A nanobody against the helical face of an Hpt domain

The surface this nanobody covers is an almost entirely helical patch, built mainly from the last helix of the target, an Hpt domain-containing protein from an unclassified Labrys. All structures and outcomes here are computed rather than measured, with changes in binding reflecting how a structure prediction model rates each variant's interface.

Target sequence: MARLRLRFVDRARDQLDALRTLAKDLATSTREDHADLVRIAHSLSGASGTFGFPEVSRCAFELETALTTPDGADPAAIRRHLAVLITELEAALG

Starting nanobody: EVQLVESGGGLVQAGGSLRLSCVASGIISSTGAMAWYRQPPGNERDWVATILRDGTLEADSVKGRFTVSRDNAKNTLYLQMNSLEPEDTATYYCWDAKNRIWGQGTLVTVSS

This is the structural model for those sequences.
Amino acid sequence: MARLRLRFVDRARDQLDALRTLAKDLATSTREDHADLVRIAHSLSGASGTFGFPEVSRCAFELETALTTPDGADPAAIRRHLAVLITELEAALG
Amino acid sequence: EVQLVESGGGLVQAGGSLRLSCVASGIISSTGAMAWYRQPPGNERDWVATILRDGTLEADSVKGRFTVSRDNAKNTLYLQMNSLEPEDTATYYCWDAKNRIWGQGTLVTVSS
Repeated sequence: MARLRLRFVDRARDQLDALRTLAKDLATSTREDHADLVRIAHSLSGASGTFGFPEVSRCAFELETALTTPDGADPAAIRRHLAVLITELEAALG
Repeated sequence: EVQLVESGGGLVQAGGSLRLSCVASGIISSTGAMAWYRQPPGNERDWVATILRDGTLEADSVKGRFTVSRDNAKNTLYLQMNSLEPEDTATYYCWDAKNRIWGQGTLVTVSS
């Protein structure tokens, strides 16, 4: 358990760095391809609750949901959900 | 116990400026993410800006007008609010994500 949690935290730190980079990219472009964001959000949504980070899991699920809505993603909502996830993940990994 | 106390709110005319402060009292525990949220009258609390260890994030609606900053020596988070618009009227809350603590809020009213 402790060893698996440490591996999760190490991966999550890399994911946080990737999310910060993606957030900067979204601030300067109107990209429509969010494959990397969906992949990271899905990973964090599935794993974070198991390892004791339920708020991260919830925020990641909300971002993934916003990215995959059938009617098309709202860019402002995506940036907002991404910022909230980054806030929670940085606090969790501290 | 950590507590957050916001101040600096008040009545201001459109186009004006305010600086909000959020002072953490108790044990100094957070150099991590802190944020400002706001709750307009009759609406849900919404994210405004986050300060991270290495940078900041701002909501689209306030980008270029609001600046979040932190003075770790004073345990204080700031929100500099410029070019205020009536739509910025809200109760502004400080949020410490690590300790999961909200302040009690400070009311900002922007008159046209």

Residues are numbered sequentially along each chain, without an antibody numbering scheme. Each trial makes one nanobody mutation in the parent sequence, meaning the best design so far.

Trial 1. What does T50G, in the second binding loop (CDR2), do?

Result: The variant ranks far lower. The nanobody's Thr50 rests against target Thr87 and hydrogen bonds to it. Glycine has no side chain for either job, which may be why the model cannot place this variant reliably.

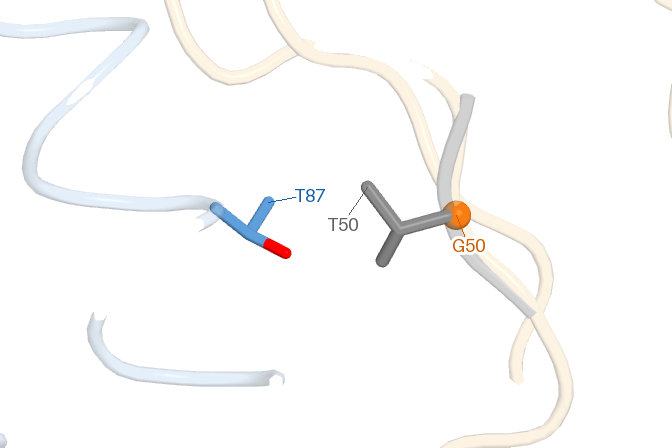
T50G is overlaid on the parent pose near Thr87, with the old side chain gray, the new one orange and target residues blue. In every panel, a dashed line is a polar contact in that particular model; only those that persist from model to model count as bonds in the text.

Trial 2. How does R100L, in CDR3, fare?

Result: Predicted affinity falls sharply. Binder Arg100 lies against target Glu55 and forms salt bridges with both Glu55 and Glu88. With leucine the binding mode becomes uncertain, probably because a hydrocarbon offers these carboxylates neither charge nor a hydrogen bond.

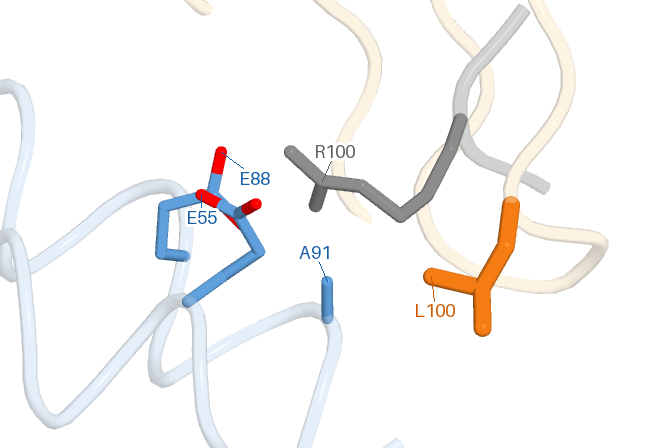
R100L is shown with target Glu55, Glu88 and Ala91.

Trial 3. What follows from L57Y, in CDR2?

Result: It ranks higher and joins the parent sequence. Tyrosine touches target Ala83 and Ile86, as leucine does, and its broad ring may cover this nonpolar patch more fully. The gain comes even though binder Leu52 loses contact with Ile86 and binder Arg53 loses a backbone hydrogen bond to target Glu90.

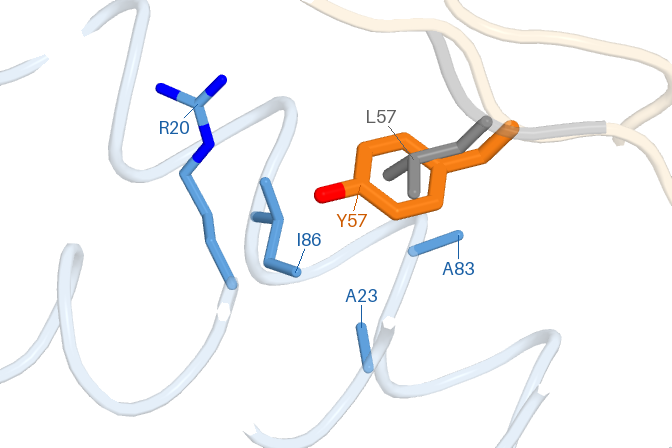
L57Y appears beside target Arg20, Ala23, Ala83 and Ile86.

Trial 4. How does R53K, in CDR2, compare?

Result: The mutation is expected to reduce affinity. In this parent, Arg53 only grazes target Glu90, and lysine makes no lasting contact with the target. Both are positive, so arginine's shape or hydrogen bonding may matter, though so faint a contact explains little.

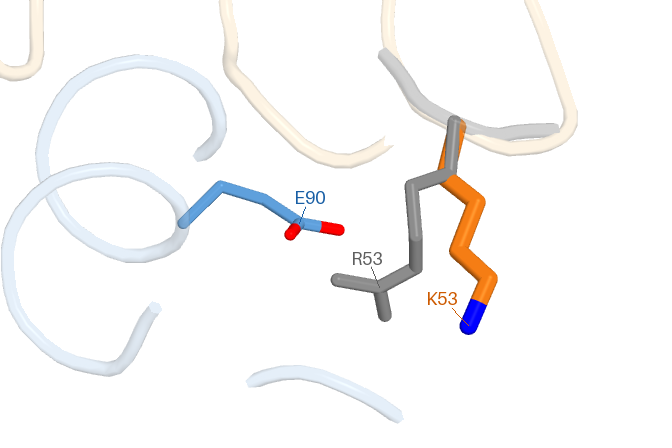
R53K is drawn with target Glu90.

Trial 5. What is the effect of A97V, in CDR3?

Result: The design ranks much worse. Ala97 just brushes target Thr87 and Ala91, whereas valine presses against both and also Glu88. Meanwhile, binder Ala33 loses its contact with target Glu90. The branched side chain may prop the surfaces apart, so added contacts need not mean a better fit.

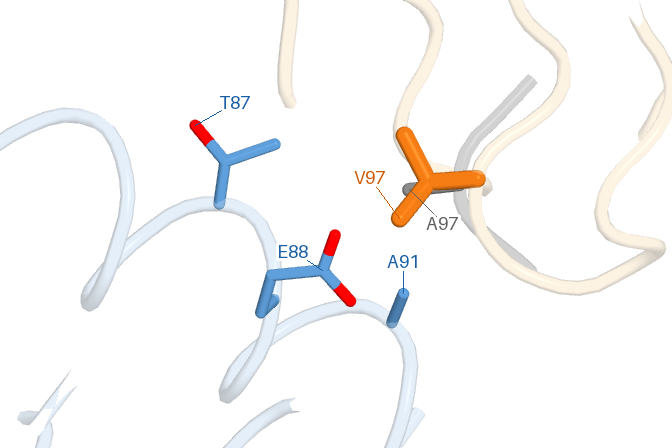
A97V is shown among target Thr87, Glu88 and Ala91.

Trial 6. Where does L52R, in CDR2, rank?

Result: It ranks far below the parent sequence. Leu52 sits against target Arg20 and Glu90, and with arginine in its place the model finds no dependable arrangement. A longer, charged side chain could crowd this spot and repel Arg20.

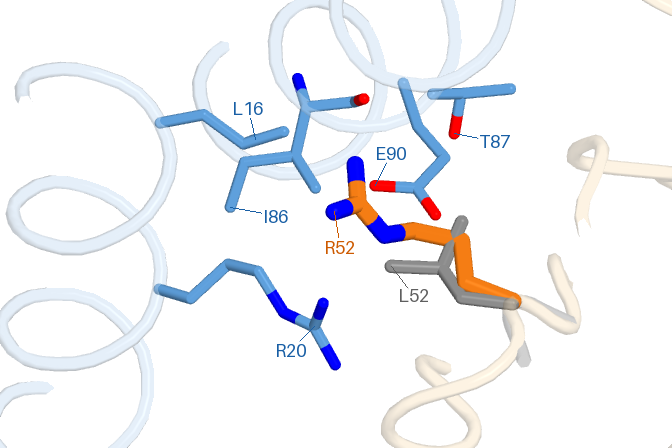
L52R is overlaid on the parent pose near target Arg20, Ile86, Thr87 and Glu90.

Trial 7. What does L52D do at the same position?

Result: A large loss of affinity is predicted. Aspartate shortens the side chain that meets target Arg20 and Glu90, and the docking is again unresolved. Since both charges fare badly, the position likely needs leucine's nonpolar surface.

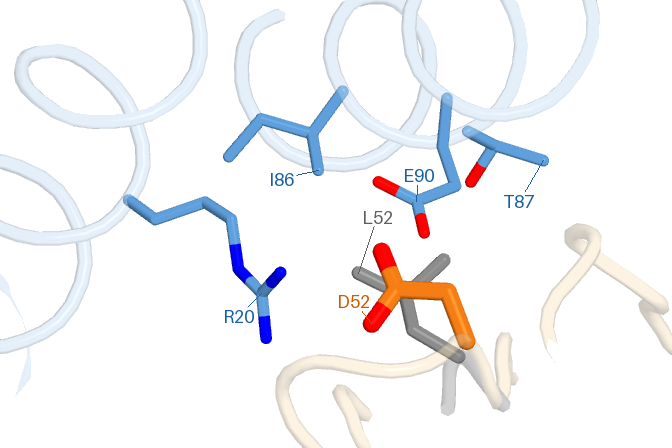
L52D is overlaid on the parent pose near target Arg20, Ile86, Thr87 and Glu90.

Trial 8. How does A33P, in CDR1, fare?

Result: The variant ranks better, and Pro33 is carried forward alongside Tyr57. Alanine touches target Thr87 and Glu90, while proline shifts to Glu90 and Ala91. Its compact ring may fit the helix closely and stiffen the loop. Binder Lys63 also comes near target Arg79, a like-charge pairing that is apparently tolerated.

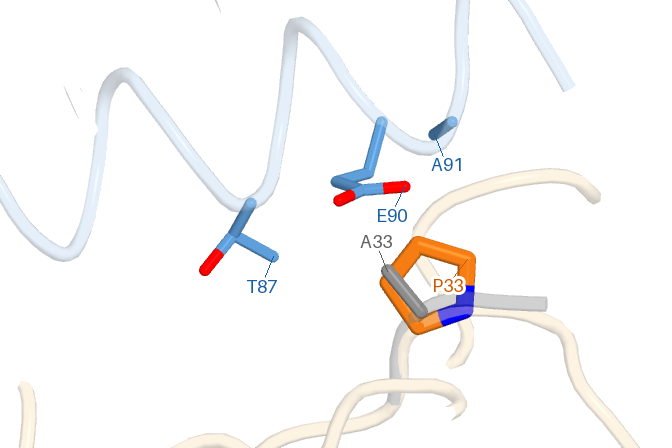
A33P appears with target Thr87, Glu90 and Ala91.

Trial 9. What follows from D54S, in CDR2?

Result: The ranking drops steeply. Asp54 forms a salt bridge with target Arg20, although it also lies near the like-charged Glu90. Serine removes both the attraction and the repulsion, and leaves the complex poorly defined, suggesting that the bridge matters more.

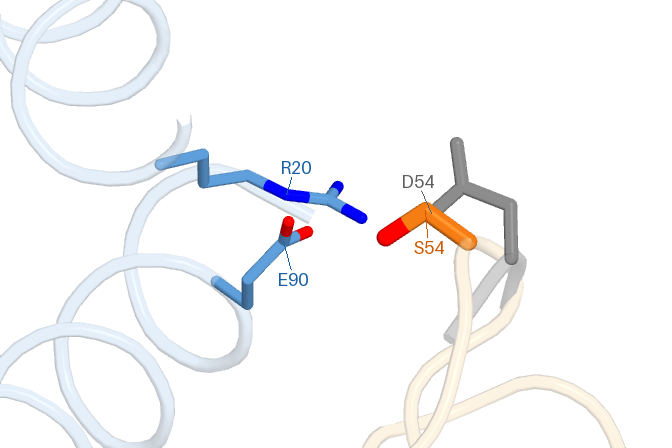
D54S is overlaid on the parent pose beside target Arg20 and Glu90.

Trial 10. How does P33L, in CDR1, compare?

Result: It is expected to reduce affinity greatly. Pro33 nestles against target Glu90 and Ala91, but the leucine variant has no convincing placement. A space that accepts alanine and proline is probably too shallow for leucine.

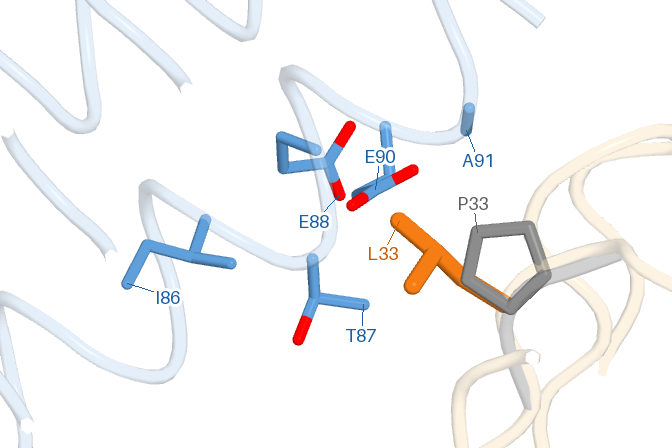
P33L is overlaid on the parent pose along target Ile86, Thr87, Glu88, Glu90 and Ala91.

Trial 11. What is the effect of D54N, in CDR2?

Result: This variant ranks much lower. Asparagine is close to aspartate in size but cannot form the salt bridge to target Arg20, and the model is unsure how the chains meet. Together with serine, this points to the negative charge as the important feature.

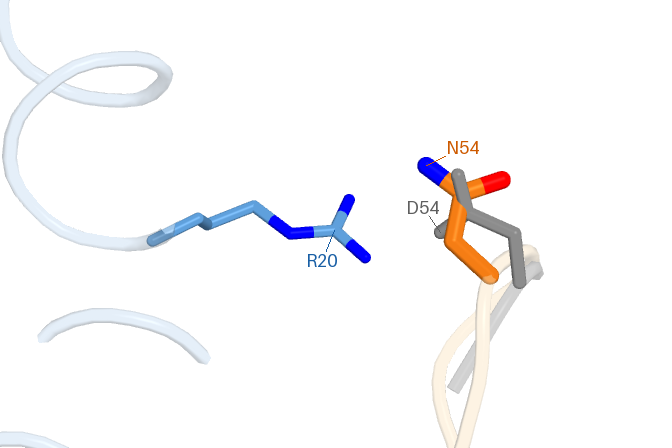
D54N is overlaid on the parent pose next to target Arg20.

Trial 12. Where does L52I, in CDR2, rank?

Result: It ranks far worse. Leu52 now leans on target Glu90, and its isomer yields no trustworthy binding mode. Isoleucine is similarly nonpolar but branches nearer the backbone, so leucine's shape seems to matter as well as its chemistry.

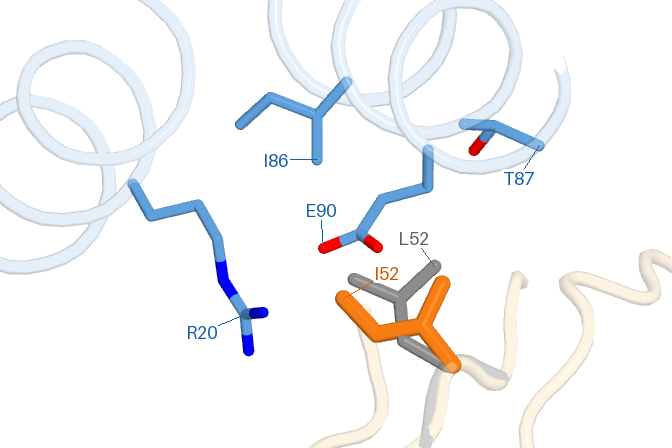
L52I is overlaid on the parent pose near target Arg20, Ile86, Thr87 and Glu90.

Trial 13. What does G55Q, in CDR2, do?

Result: Expected affinity drops substantially. Gly55 makes only glancing contact with target Arg20, yet glutamine leaves the docking in doubt. The contacts do not explain this. The loop may need a backbone conformation that favors glycine, or may lack room for a side chain.

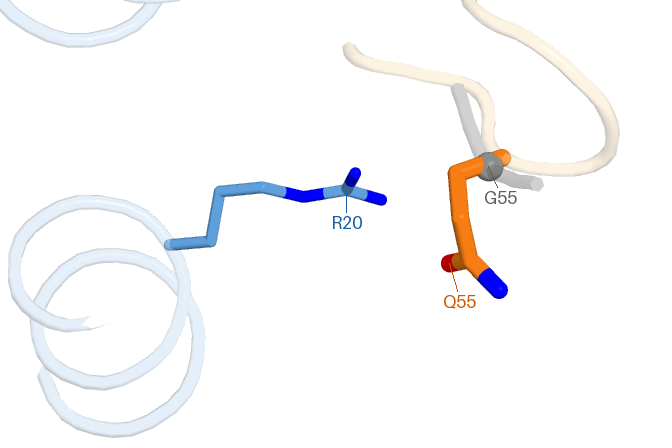
G55Q is overlaid on the parent pose beside target Arg20.

Trial 14. How does P33M, in CDR1, fare?

Result: The parent sequence ranks far higher than this variant. With methionine replacing the proline that meets target Glu90 and Ala91, no clear complex emerges. Methionine is more flexible than leucine and fares poorly too, which suggests a size limit.

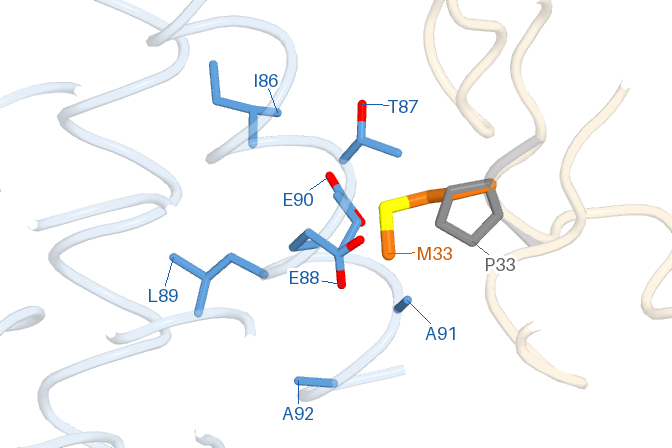
P33M is overlaid on the parent pose along target residues Ile86 to Ala92.

Trial 15. What follows from R100H, in CDR3?

Result: The ranking is essentially unchanged, and Arg100 stays. Histidine keeps the contact with target Glu55 and trades both salt bridges for a hydrogen bond to Glu88. Arginine's like-charge approach to target Arg58 disappears, as does that of binder Lys63 to target Arg79, and binder Leu52 gains contact with target Thr87. These shifts may offset the lost bridges. Given leucine's outcome, a polar partner for the glutamates seems more important than a full charge.

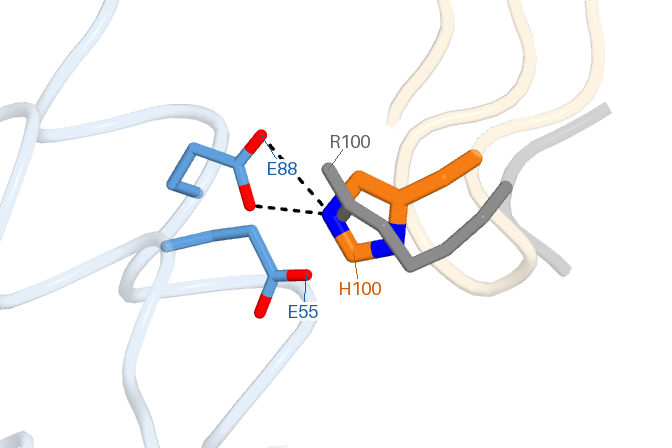
R100H is drawn with target Glu55 and Glu88.

Trial 16. How does T50S, in CDR2, compare?

Result: It is expected to enhance affinity and enters the parent sequence. Serine keeps the hydrogen bond to target Thr87 while giving up threonine's nonpolar contact with it. Binder Leu52 now reaches target Ile86 and Thr87, and binder Arg53 regains its backbone hydrogen bond to target Glu90. Removing the methyl may let the loop settle closer, while the hydroxyl that glycine lacks still anchors it.

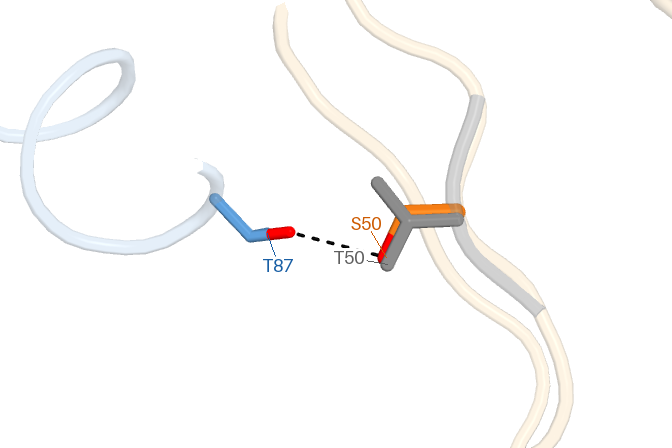
T50S is shown with target Thr87.

Trial 17. What is the effect of Y57H, in CDR2?

Result: The design ranks much worse. Tyr57 covers target Ala83 and Ile86, whereas the histidine variant cannot be positioned with any certainty. Both leucine and tyrosine are accommodated here, so histidine's smaller, more polar ring probably offers too little nonpolar surface.

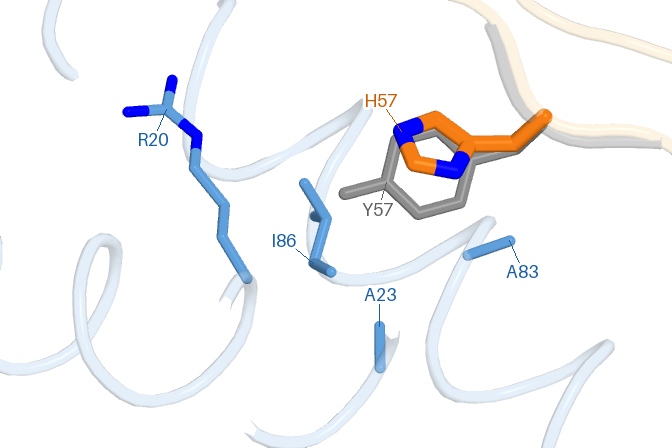
Y57H is overlaid on the parent pose near target Arg20, Ala23, Ala83 and Ile86.

Trial 18. Where does S50Q, in CDR2, rank?

Result: It ranks far lower. Ser50 hydrogen bonds to target Thr87, and with glutamine the predicted arrangement becomes unreliable. Glutamine can also form hydrogen bonds, but is likely too long for a gap suited to serine or threonine.

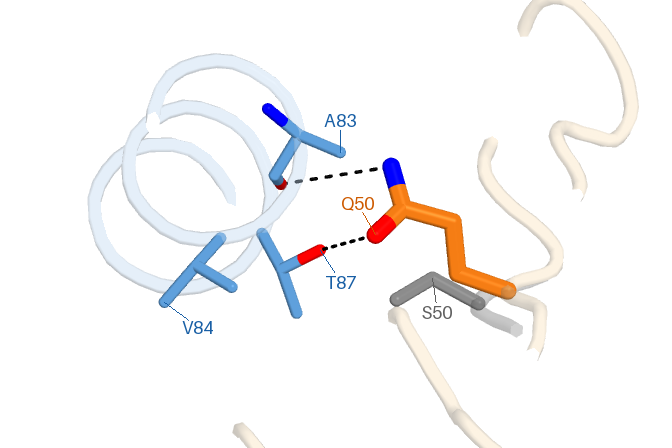
S50Q appears with target Ala83, Val84 and Thr87.

The best design overall carries L57Y, A33P and T50S. It ranks far higher than the starting nanobody, and its interface is predicted with confidence.

Final nanobody: EVQLVESGGGLVQAGGSLRLSCVASGIISSTGPMAWYRQPPGNERDWVASILRDGTYEADSVKGRFTVSRDNAKNTLYLQMNSLEPEDTATYYCWDAKNRIWGQGTLVTVSS

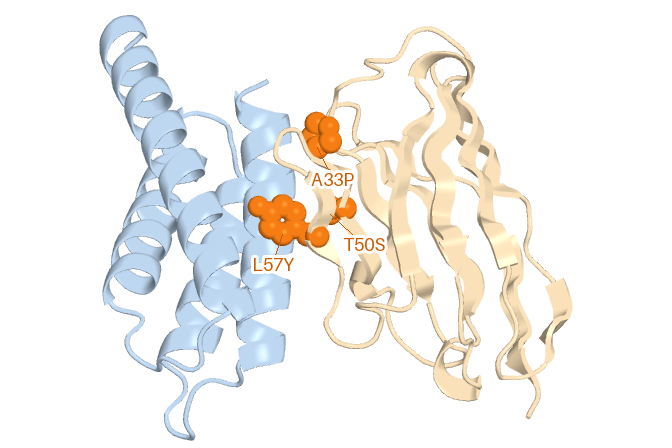
The whole final complex shows the target in pale blue, the nanobody in pale orange and the side chains that differ from the start as orange spheres.

On this target, the predictions favor a close fit along the last helix, flanked by polar contacts. Binder position 50 wants a small hydroxyl, preferably serine, for target Thr87. Position 33 wants a compact residue, preferably proline, against Glu90 and Ala91. Position 52 favors leucine over Ile86, Thr87 and Glu90, and position 57 a large, mostly nonpolar side chain such as tyrosine over Ala83 and Ile86.

At the edges, the predictions favor aspartate at binder position 54 for target Arg20, arginine or histidine at 100 for Glu55 and Glu88, and arginine over lysine at 53. The nanobody framework contributes too, though no trial tests it: Trp47 lies on target Arg80, Ala83 and Val84, while Asp46 and Asp60 form salt bridges with target Arg80 and Arg79, respectively.

The changes to avoid, by these predictions, are extra bulk at binder positions 33, 50, 55 and 97, loss of the hydroxyl at 50, charge or early branching at 52, a neutral residue at 54, histidine at 57 and a purely nonpolar side chain at 100.